The target is a DNA-binding protein from Actinomycetes: MGSLNVGNLGEYLREQRRNAQLTLRQLADAAGVSNPYLSQIERGLRKPSAEILQQLAKALRISAETLYVQAGILDERSREEAEVRSAILSDPSITERQKQILLEIYDSFRRENGSSRTSGTKDDNNGSKPSG

The starting binder is an antibody Fv, numbered sequentially along each chain: VH: EVQLQQSGPDLVKPGASVKISCKTSGYISADDAIHWVKQSHGKSLEWIGGILFGIGIKSYNQKFKDKATMTVDKSSSTGYMELRSLTSEDSAVYYCTRSIYLERNGLDVTYWGQGTLVTVSS VL: DIQMTQTTSSLSASLGDRVTITCSASQGIFNDLNWYQQKPDGTVKLLIYYASSLFSGVPSRFSGSGSGTDYSLTISNLEPEDIATYYCQQDFLRPLTFGGGTKLEIK

The predicted pose of the binder on its target:
Amino acid sequence: MGSLNVGNLGEYLREQRRNAQLTLRQLADAAGVSNPYLSQIERGLRKPSAEILQQLAKALRISAETLYVQAGILDERSREEAEVRSAILSDPSITERQKQILLEIYDSFRRENGSSRTSGTKDDNNGSKPSG
Amino acid sequence: EVQLQQSGPDLVKPGASVKISCKTSGYISADDAIHWVKQSHGKSLEWIGGILFGIGIKSYNQKFKDKATMTVDKSSSTGYMELRSLTSEDSAVYYCTRSIYLERNGLDVTYWGQGTLVTVSS
Amino acid sequence: DIQMTQTTSSLSASLGDRVTITCSASQGIFNDLNWYQQKPDGTVKLLIYYASSLFSGVPSRFSGSGSGTDYSLTISNLEPEDIATYYCQQDFLRPLTFGGGTKLEIK
Repeated sequence: MGSLNVGNLGEYLREQRRNAQLTLRQLADAAGVSNPYLSQIERGLRKPSAEILQQLAKALRISAETLYVQAGILDERSREEAEVRSAILSDPSITERQKQILLEIYDSFRRENGSSRTSGTKDDNNGSKPSG
Repeated sequence: EVQLQQSGPDLVKPGASVKISCKTSGYISADDAIHWVKQSHGKSLEWIGGILFGIGIKSYNQKFKDKATMTVDKSSSTGYMELRSLTSEDSAVYYCTRSIYLERNGLDVTYWGQGTLVTVSS
Repeated sequence: DIQMTQTTSSLSASLGDRVTITCSASQGIFNDLNWYQQKPDGTVKLLIYYASSLFSGVPSRFSGSGSGTDYSLTISNLEPEDIATYYCQQDFLRPLTFGGGTKLEIK
């Protein structure tokens, strides 16, 4: 484990790049971005778009969701949920119908456990929903 | 001084393939790249793709992905580009470039080959 | 893809003039902008890299400026050997893309 501070995208990217034994040039070229821009990202001087983060994740062979969390685009709970869903959908040993059933079961248990936690604070029927 | 020497002009028939070479001089870092550029009839320049010498990372312009294949031979300091299934629209001057990564400041500088004329005639 | 635009395709000037060639990008390119000179014989040379850095061996009468989407190349004292077509090229995102070129002629 490199840095213990997960709020610094640039340091996380640099660590992952070094773990992959890639130079800055090699990662930049694999992700299709310029060398100076990647350097600025690693130093915390630029905040990349989700699209650029996805290209970096692909080049580093790590999940894009992990980078979204580091960049503050996605909270940690949403990342973990997406990783579970992705693992189910990518399993070549089960059918598409079986994958759908598994996802429905997973969603059901997530709602059950989340409802159990929130029911302790009284069932609040404020239907407000954030819109982005 | 860095120099790039490209293979000579080619006159080819439609449907054939051509392979252009690009020999570069001097020390070649693993982070140096060969890029290829098409210039149609002395006007527009189009980037075809680029390939690193070190570990062979390469990327193509989507427009040329099914037309061009790039390789490098580290032992001879030579890059290659093969164009396949040639049509009259492929008649152009093709340049190779060498992108040299300046580790001190993280920037690239670029040297150009002399160009290779490819003429596709029926 | 990032479109690079050089609105002036042809430009005439007198020896000794100060000449400015412009280039705009369809989005910000963070100074990842190169200028190339192509002589009539087809020879291409780098003049300016990273928007404003003068390449080794290029005469100091050449300079580059700009940021964001808008960039320019300036020749401060036009010489006869400056007859050429000048291209900008963004190096921010792949695919790399070029402007359409500005042909410079001397009156």

All structures and effects described here come from computational prediction, not measurement, and real binding may differ.

Is binding impaired by changing heavy serine 99 to glycine and light aspartate 32 to methionine? Yes, the prediction is severely impaired. In the starting design, our first reference, Ser99 hydrogen-bonds to target Arg25 and Asp32 to target Ser34. Neither new side chain suits that role, but the candidate cannot be placed reliably, so the cause stays open.

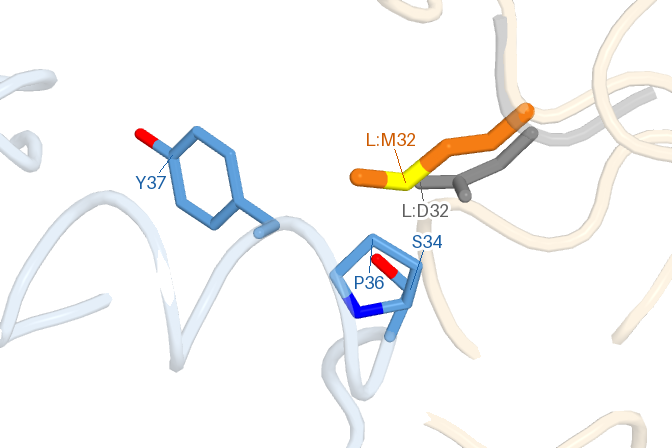
Light aspartate 32 to methionine, overlaid on the earlier pose near Ser34, Pro36 and Tyr37, with the old side chain gray, the new orange and target residues blue. Each close-up shows one of several predicted models, with close polar atoms joined by dashes; the text follows the consensus of the predictions, so the two can differ.

What's the likely effect of heavy alanine 33 to serine with light phenylalanine 92 to glycine? Likely a large loss in binding. Ala33 only grazes target Arg25, whereas Phe92 rests against target Tyr37 and forms a backbone hydrogen bond with Ser34. Glycine removes the ring and loosens the loop, which may explain why no dependable complex emerges.

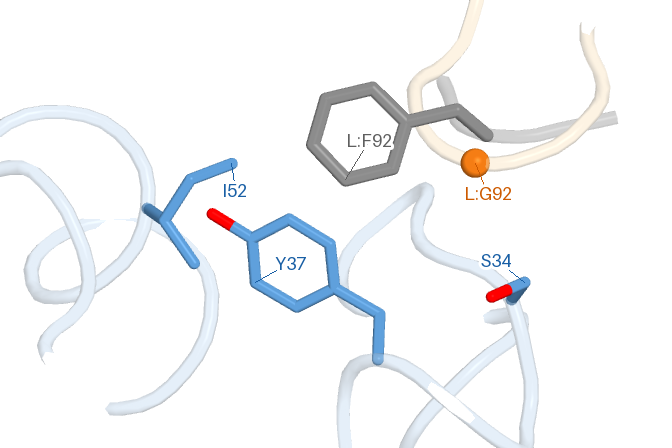
Light phenylalanine 92 to glycine, with target Ser34, Tyr37 and Ile52.

Would heavy aspartate 31 to glutamate with light aspartate 91 to isoleucine be a step backward? No, a predicted step forward. Glu31 keeps the hydrogen bonds to target Thr23 and Arg25, and its longer side chain now also packs against Thr23. Light position 91 just brushes target Ser34 before and after. The added packing may help, though the substitutions share the credit, and both enter the reference.

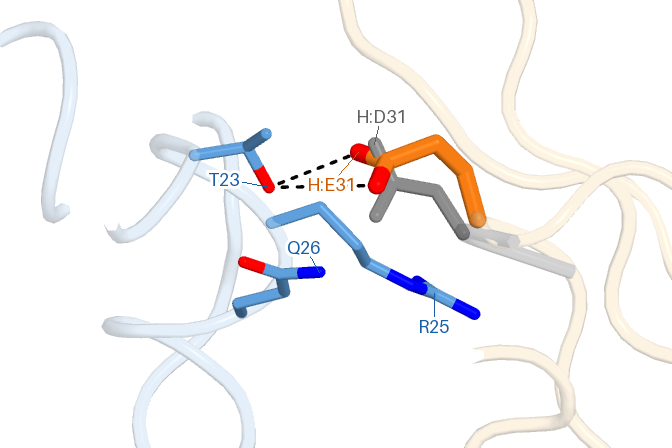
Heavy aspartate 31 to glutamate, with target Thr23, Arg25 and Gln26.

Does binding suffer from heavy tyrosine 101 to phenylalanine with light arginine 94 to serine? Yes, badly, according to the prediction. Phe101 lies against target Asn35 as the tyrosine does. Ser94 keeps the backbone hydrogen bond to target Gly32, but gives up arginine's packing and its salt bridge with Asp29, a plausible source of the damage. Heavy Ser99 also loses its bond to target Arg25.

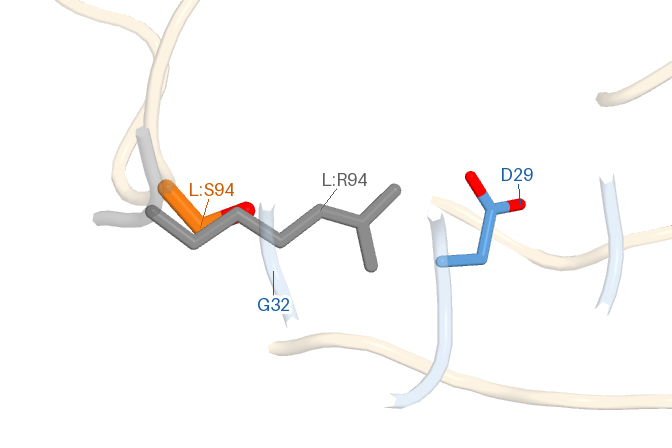
Light arginine 94 to serine, with target Asp29 and Gly32.

What should we expect from phenylalanine 30 to isoleucine and leucine 93 to asparagine, both in the light chain? Probably much weaker binding. In the reference, Phe30 packs against target Tyr37 and Arg46, and Leu93 against Val33 and Ile52. A polar amide seems a poor partner for that last, greasy pair, but the candidate's position is too uncertain to check.

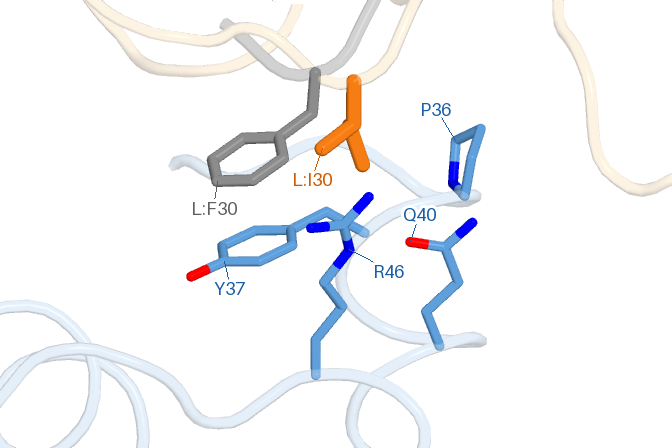
Light phenylalanine 30 to isoleucine, with target Pro36, Tyr37, Gln40 and Arg46.

Would isoleucine 57 to leucine and aspartate 108 to tryptophan, both heavy, set this binder back? Yes, predicted binding worsens sharply, with no trustworthy pose. Ile57 lies along target Gln26, Asp29 and Ala30, and leucine is a mild change. Asp108 forms a salt bridge with target Arg25 and a hydrogen bond with Asn35, so a bulky, uncharged tryptophan there is the stronger suspect.

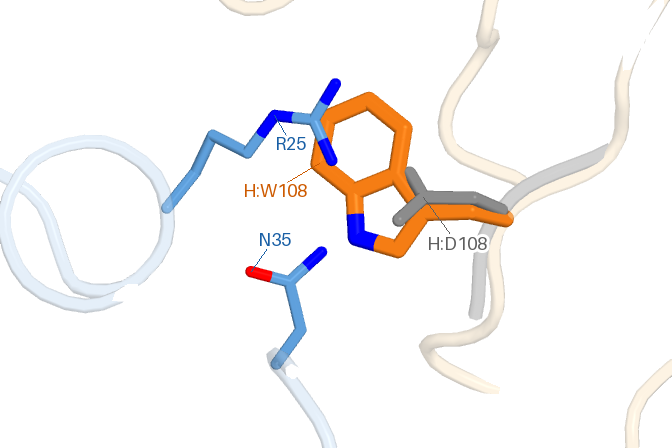
Heavy aspartate 108 to tryptophan, overlaid on the earlier pose near target Arg25 and Asn35.

Is binding impaired by heavy aspartate 32 to proline with heavy glycine 106 to leucine? Yes, heavily, and the model cannot settle on a complex. Asp32 has only marginal contact with target Arg25, as does Gly106 with Asn35 and Pro36, so lost contacts explain little. Either substitution might distort its loop.

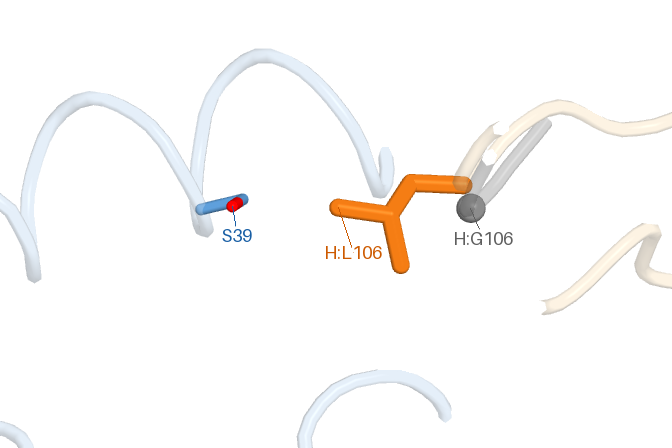
Heavy glycine 106 to leucine, overlaid on the earlier pose near target Ser39.

What's the likely effect of heavy tyrosine 101 to threonine with light leucine 93 to phenylalanine? Likely a steep loss in binding. Threonine may be too short to replace the ring against target Asn35, and phenylalanine may crowd the space by target Val33 and Ile52. With the docking unresolved, both remain guesses.

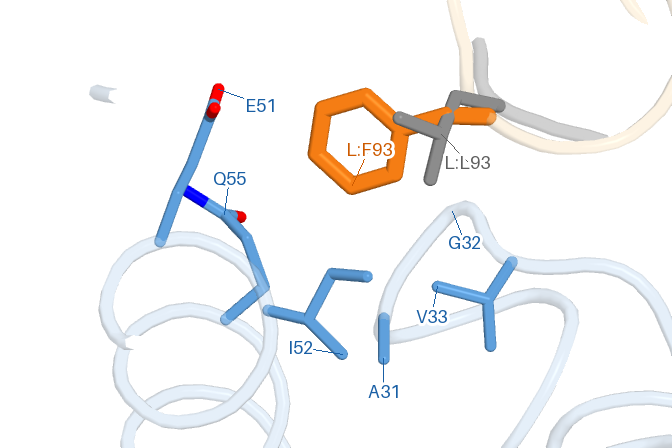
Light leucine 93 to phenylalanine, with target residues including Val33 and Ile52.

Would heavy alanine 33 to valine with light tyrosine 50 to serine be a step backward? Yes, a long one in the prediction, leaving no credible arrangement. Valine adds bulk where alanine skims target Arg25, while serine removes the ring resting on target Pro36. Aromatic rings pack well against proline, so that loss could matter.

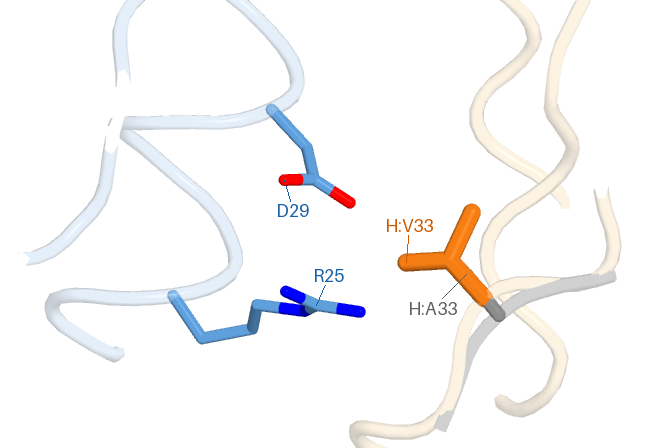
Heavy alanine 33 to valine, overlaid on the earlier pose near target Arg25 and Asp29.

Is binding hurt by light phenylalanine 30 to glutamate with light arginine 94 to lysine? Yes, it is predicted to fall greatly, and the binding geometry becomes uncertain. Glutamate could in principle pair with target Arg46, but offers Tyr37 little hydrophobic surface. Lysine keeps the charge facing target Asp29, yet lacks arginine's broad, flat tip. Matching charges evidently does not suffice for this pair.

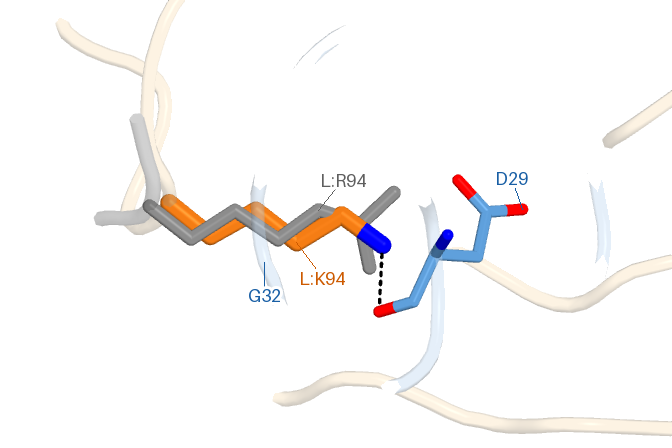
Light arginine 94 to lysine, with target Asp29 and Gly32.

What is likely to follow from heavy leucine 107 to phenylalanine with light aspartate 32 to histidine? A major loss of predicted binding, without a convincing pose. Leu107 packs on target Pro36, and Asp32 hydrogen-bonds to target Ser34. Both replacements are larger and may not fit. This echoes methionine at light 32, though neither change there comes alone.

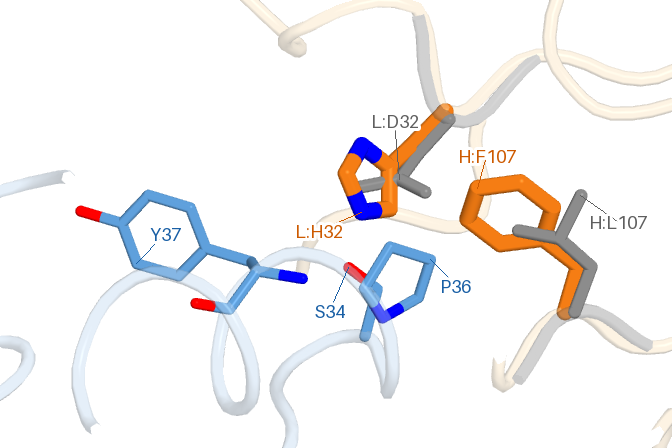
Light aspartate 32 to histidine and heavy leucine 107 to phenylalanine, overlaid on the earlier pose near target Ser34, Pro36 and Tyr37.

Would heavy serine 99 to alanine with light phenylalanine 30 to leucine be a step backward? No, the model calls it a step forward, and both join the reference. Leu30 still packs against target Tyr37 and Arg46, so a ring is unnecessary. Ala99 gives up serine's hydrogen bond to target Arg25, and heavy Asp108 loses its bond to Asn35. The contacts do not explain the gain, but they suggest that losing the serine hydroxyl is not what sinks the earlier glycine candidate.

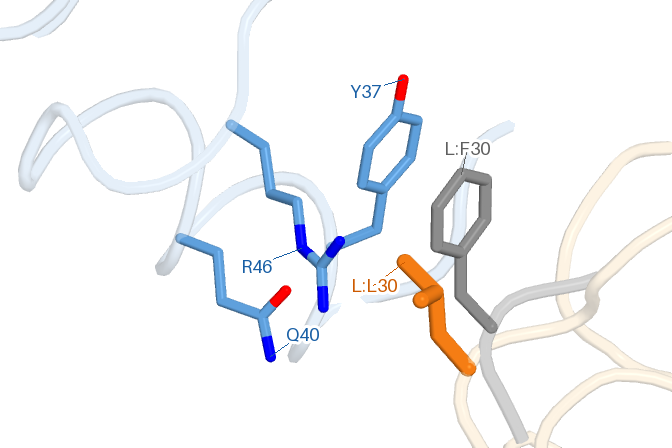
Light phenylalanine 30 to leucine, with target Tyr37, Gln40 and Arg46.

Is binding impaired by heavy isoleucine 57 to leucine with heavy glycine 106 to histidine? Not at all; it is predicted to be enhanced, and both are carried forward. Leu57 stays against target Asp29 and Ala30 but leaves Gln26. His106 packs on target Leu24, Asn35 and Ser39, where glycine offers almost nothing, and this may drive the gain. Leucine's acceptability at 57 also points more firmly to Trp108 in the earlier loss.

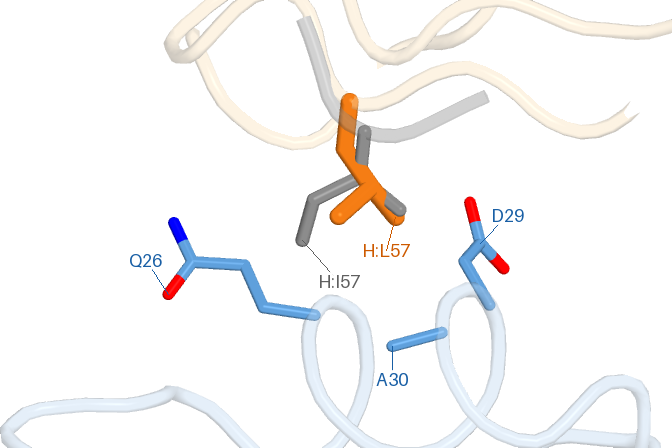
Heavy isoleucine 57 to leucine, with target Gln26, Asp29 and Ala30.

What's the likely effect of light leucine 30 to arginine with light phenylalanine 92 to lysine? Likely a large loss in binding. Both still pack against target Tyr37, and Lys92 keeps the backbone bond to Ser34. However, Arg30 brings a positive charge close to target Arg46 while Lys92 replaces a ring with another, so repulsion is a reasonable inference.

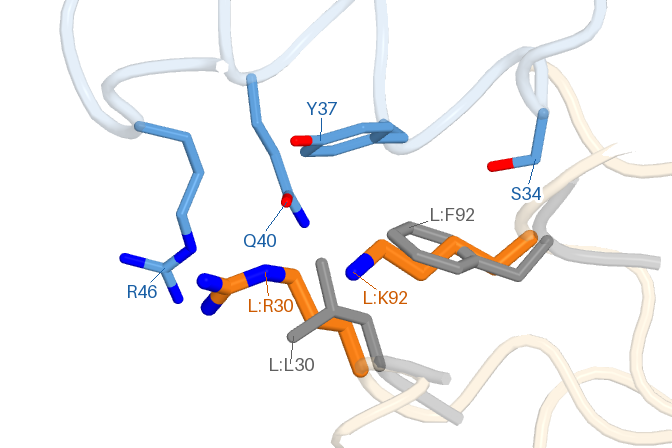
Light phenylalanine 92 to lysine and leucine 30 to arginine, with target Ser34, Tyr37, Gln40 and Arg46.

The best design carries heavy Glu31, Leu57, Ala99 and His106 with light Leu30 and Ile91. It has a confidently modelled interface and is predicted to bind far better than the start: VH: EVQLQQSGPDLVKPGASVKISCKTSGYISAEDAIHWVKQSHGKSLEWIGGILFGIGLKSYNQKFKDKATMTVDKSSSTGYMELRSLTSEDSAVYYCTRAIYLERNHLDVTYWGQGTLVTVSS VL: DIQMTQTTSSLSASLGDRVTITCSASQGILNDLNWYQQKPDGTVKLLIYYASSLFSGVPSRFSGSGSGTDYSLTISNLEPEDIATYYCQQIFLRPLTFGGGTKLEIK

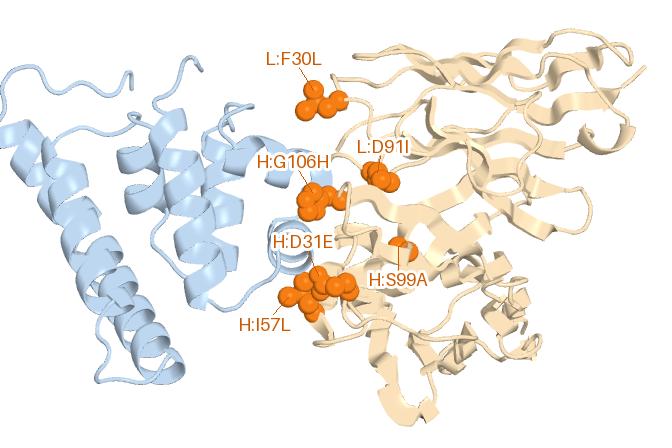
The final complex, with the target pale blue, the binder pale orange and side chains differing from the start as orange spheres.

So what does this target want? The predictions favor complementary charges, with heavy Asp108 at target Arg25 and light Arg94 at target Asp29. They favor hydrogen bonds from heavy Glu31 to target Thr23 and Arg25, from light Asp32 to target Ser34, and from the backbones of light 92 and 94 to target Ser34 and Gly32.

Around these, they favor well-fitted packing: light Leu30 and Phe92 on target Tyr37, light Tyr50 and heavy Leu107 on Pro36, light Leu93 on Val33, and aliphatic side chains at heavy 52, 55 and 57 along the target helix from Arg25 to Ala30. Heavy Tyr101 and His106 supply rings beside target Asn35, while heavy 99 can stay small.

They disfavor breaking either salt bridge, stripping the rings from light 50 or 92, putting charge at light 30, and enlarging light 32, light 93 or heavy 107. Since every candidate pairs its substitutions, each of these cautions remains an inference.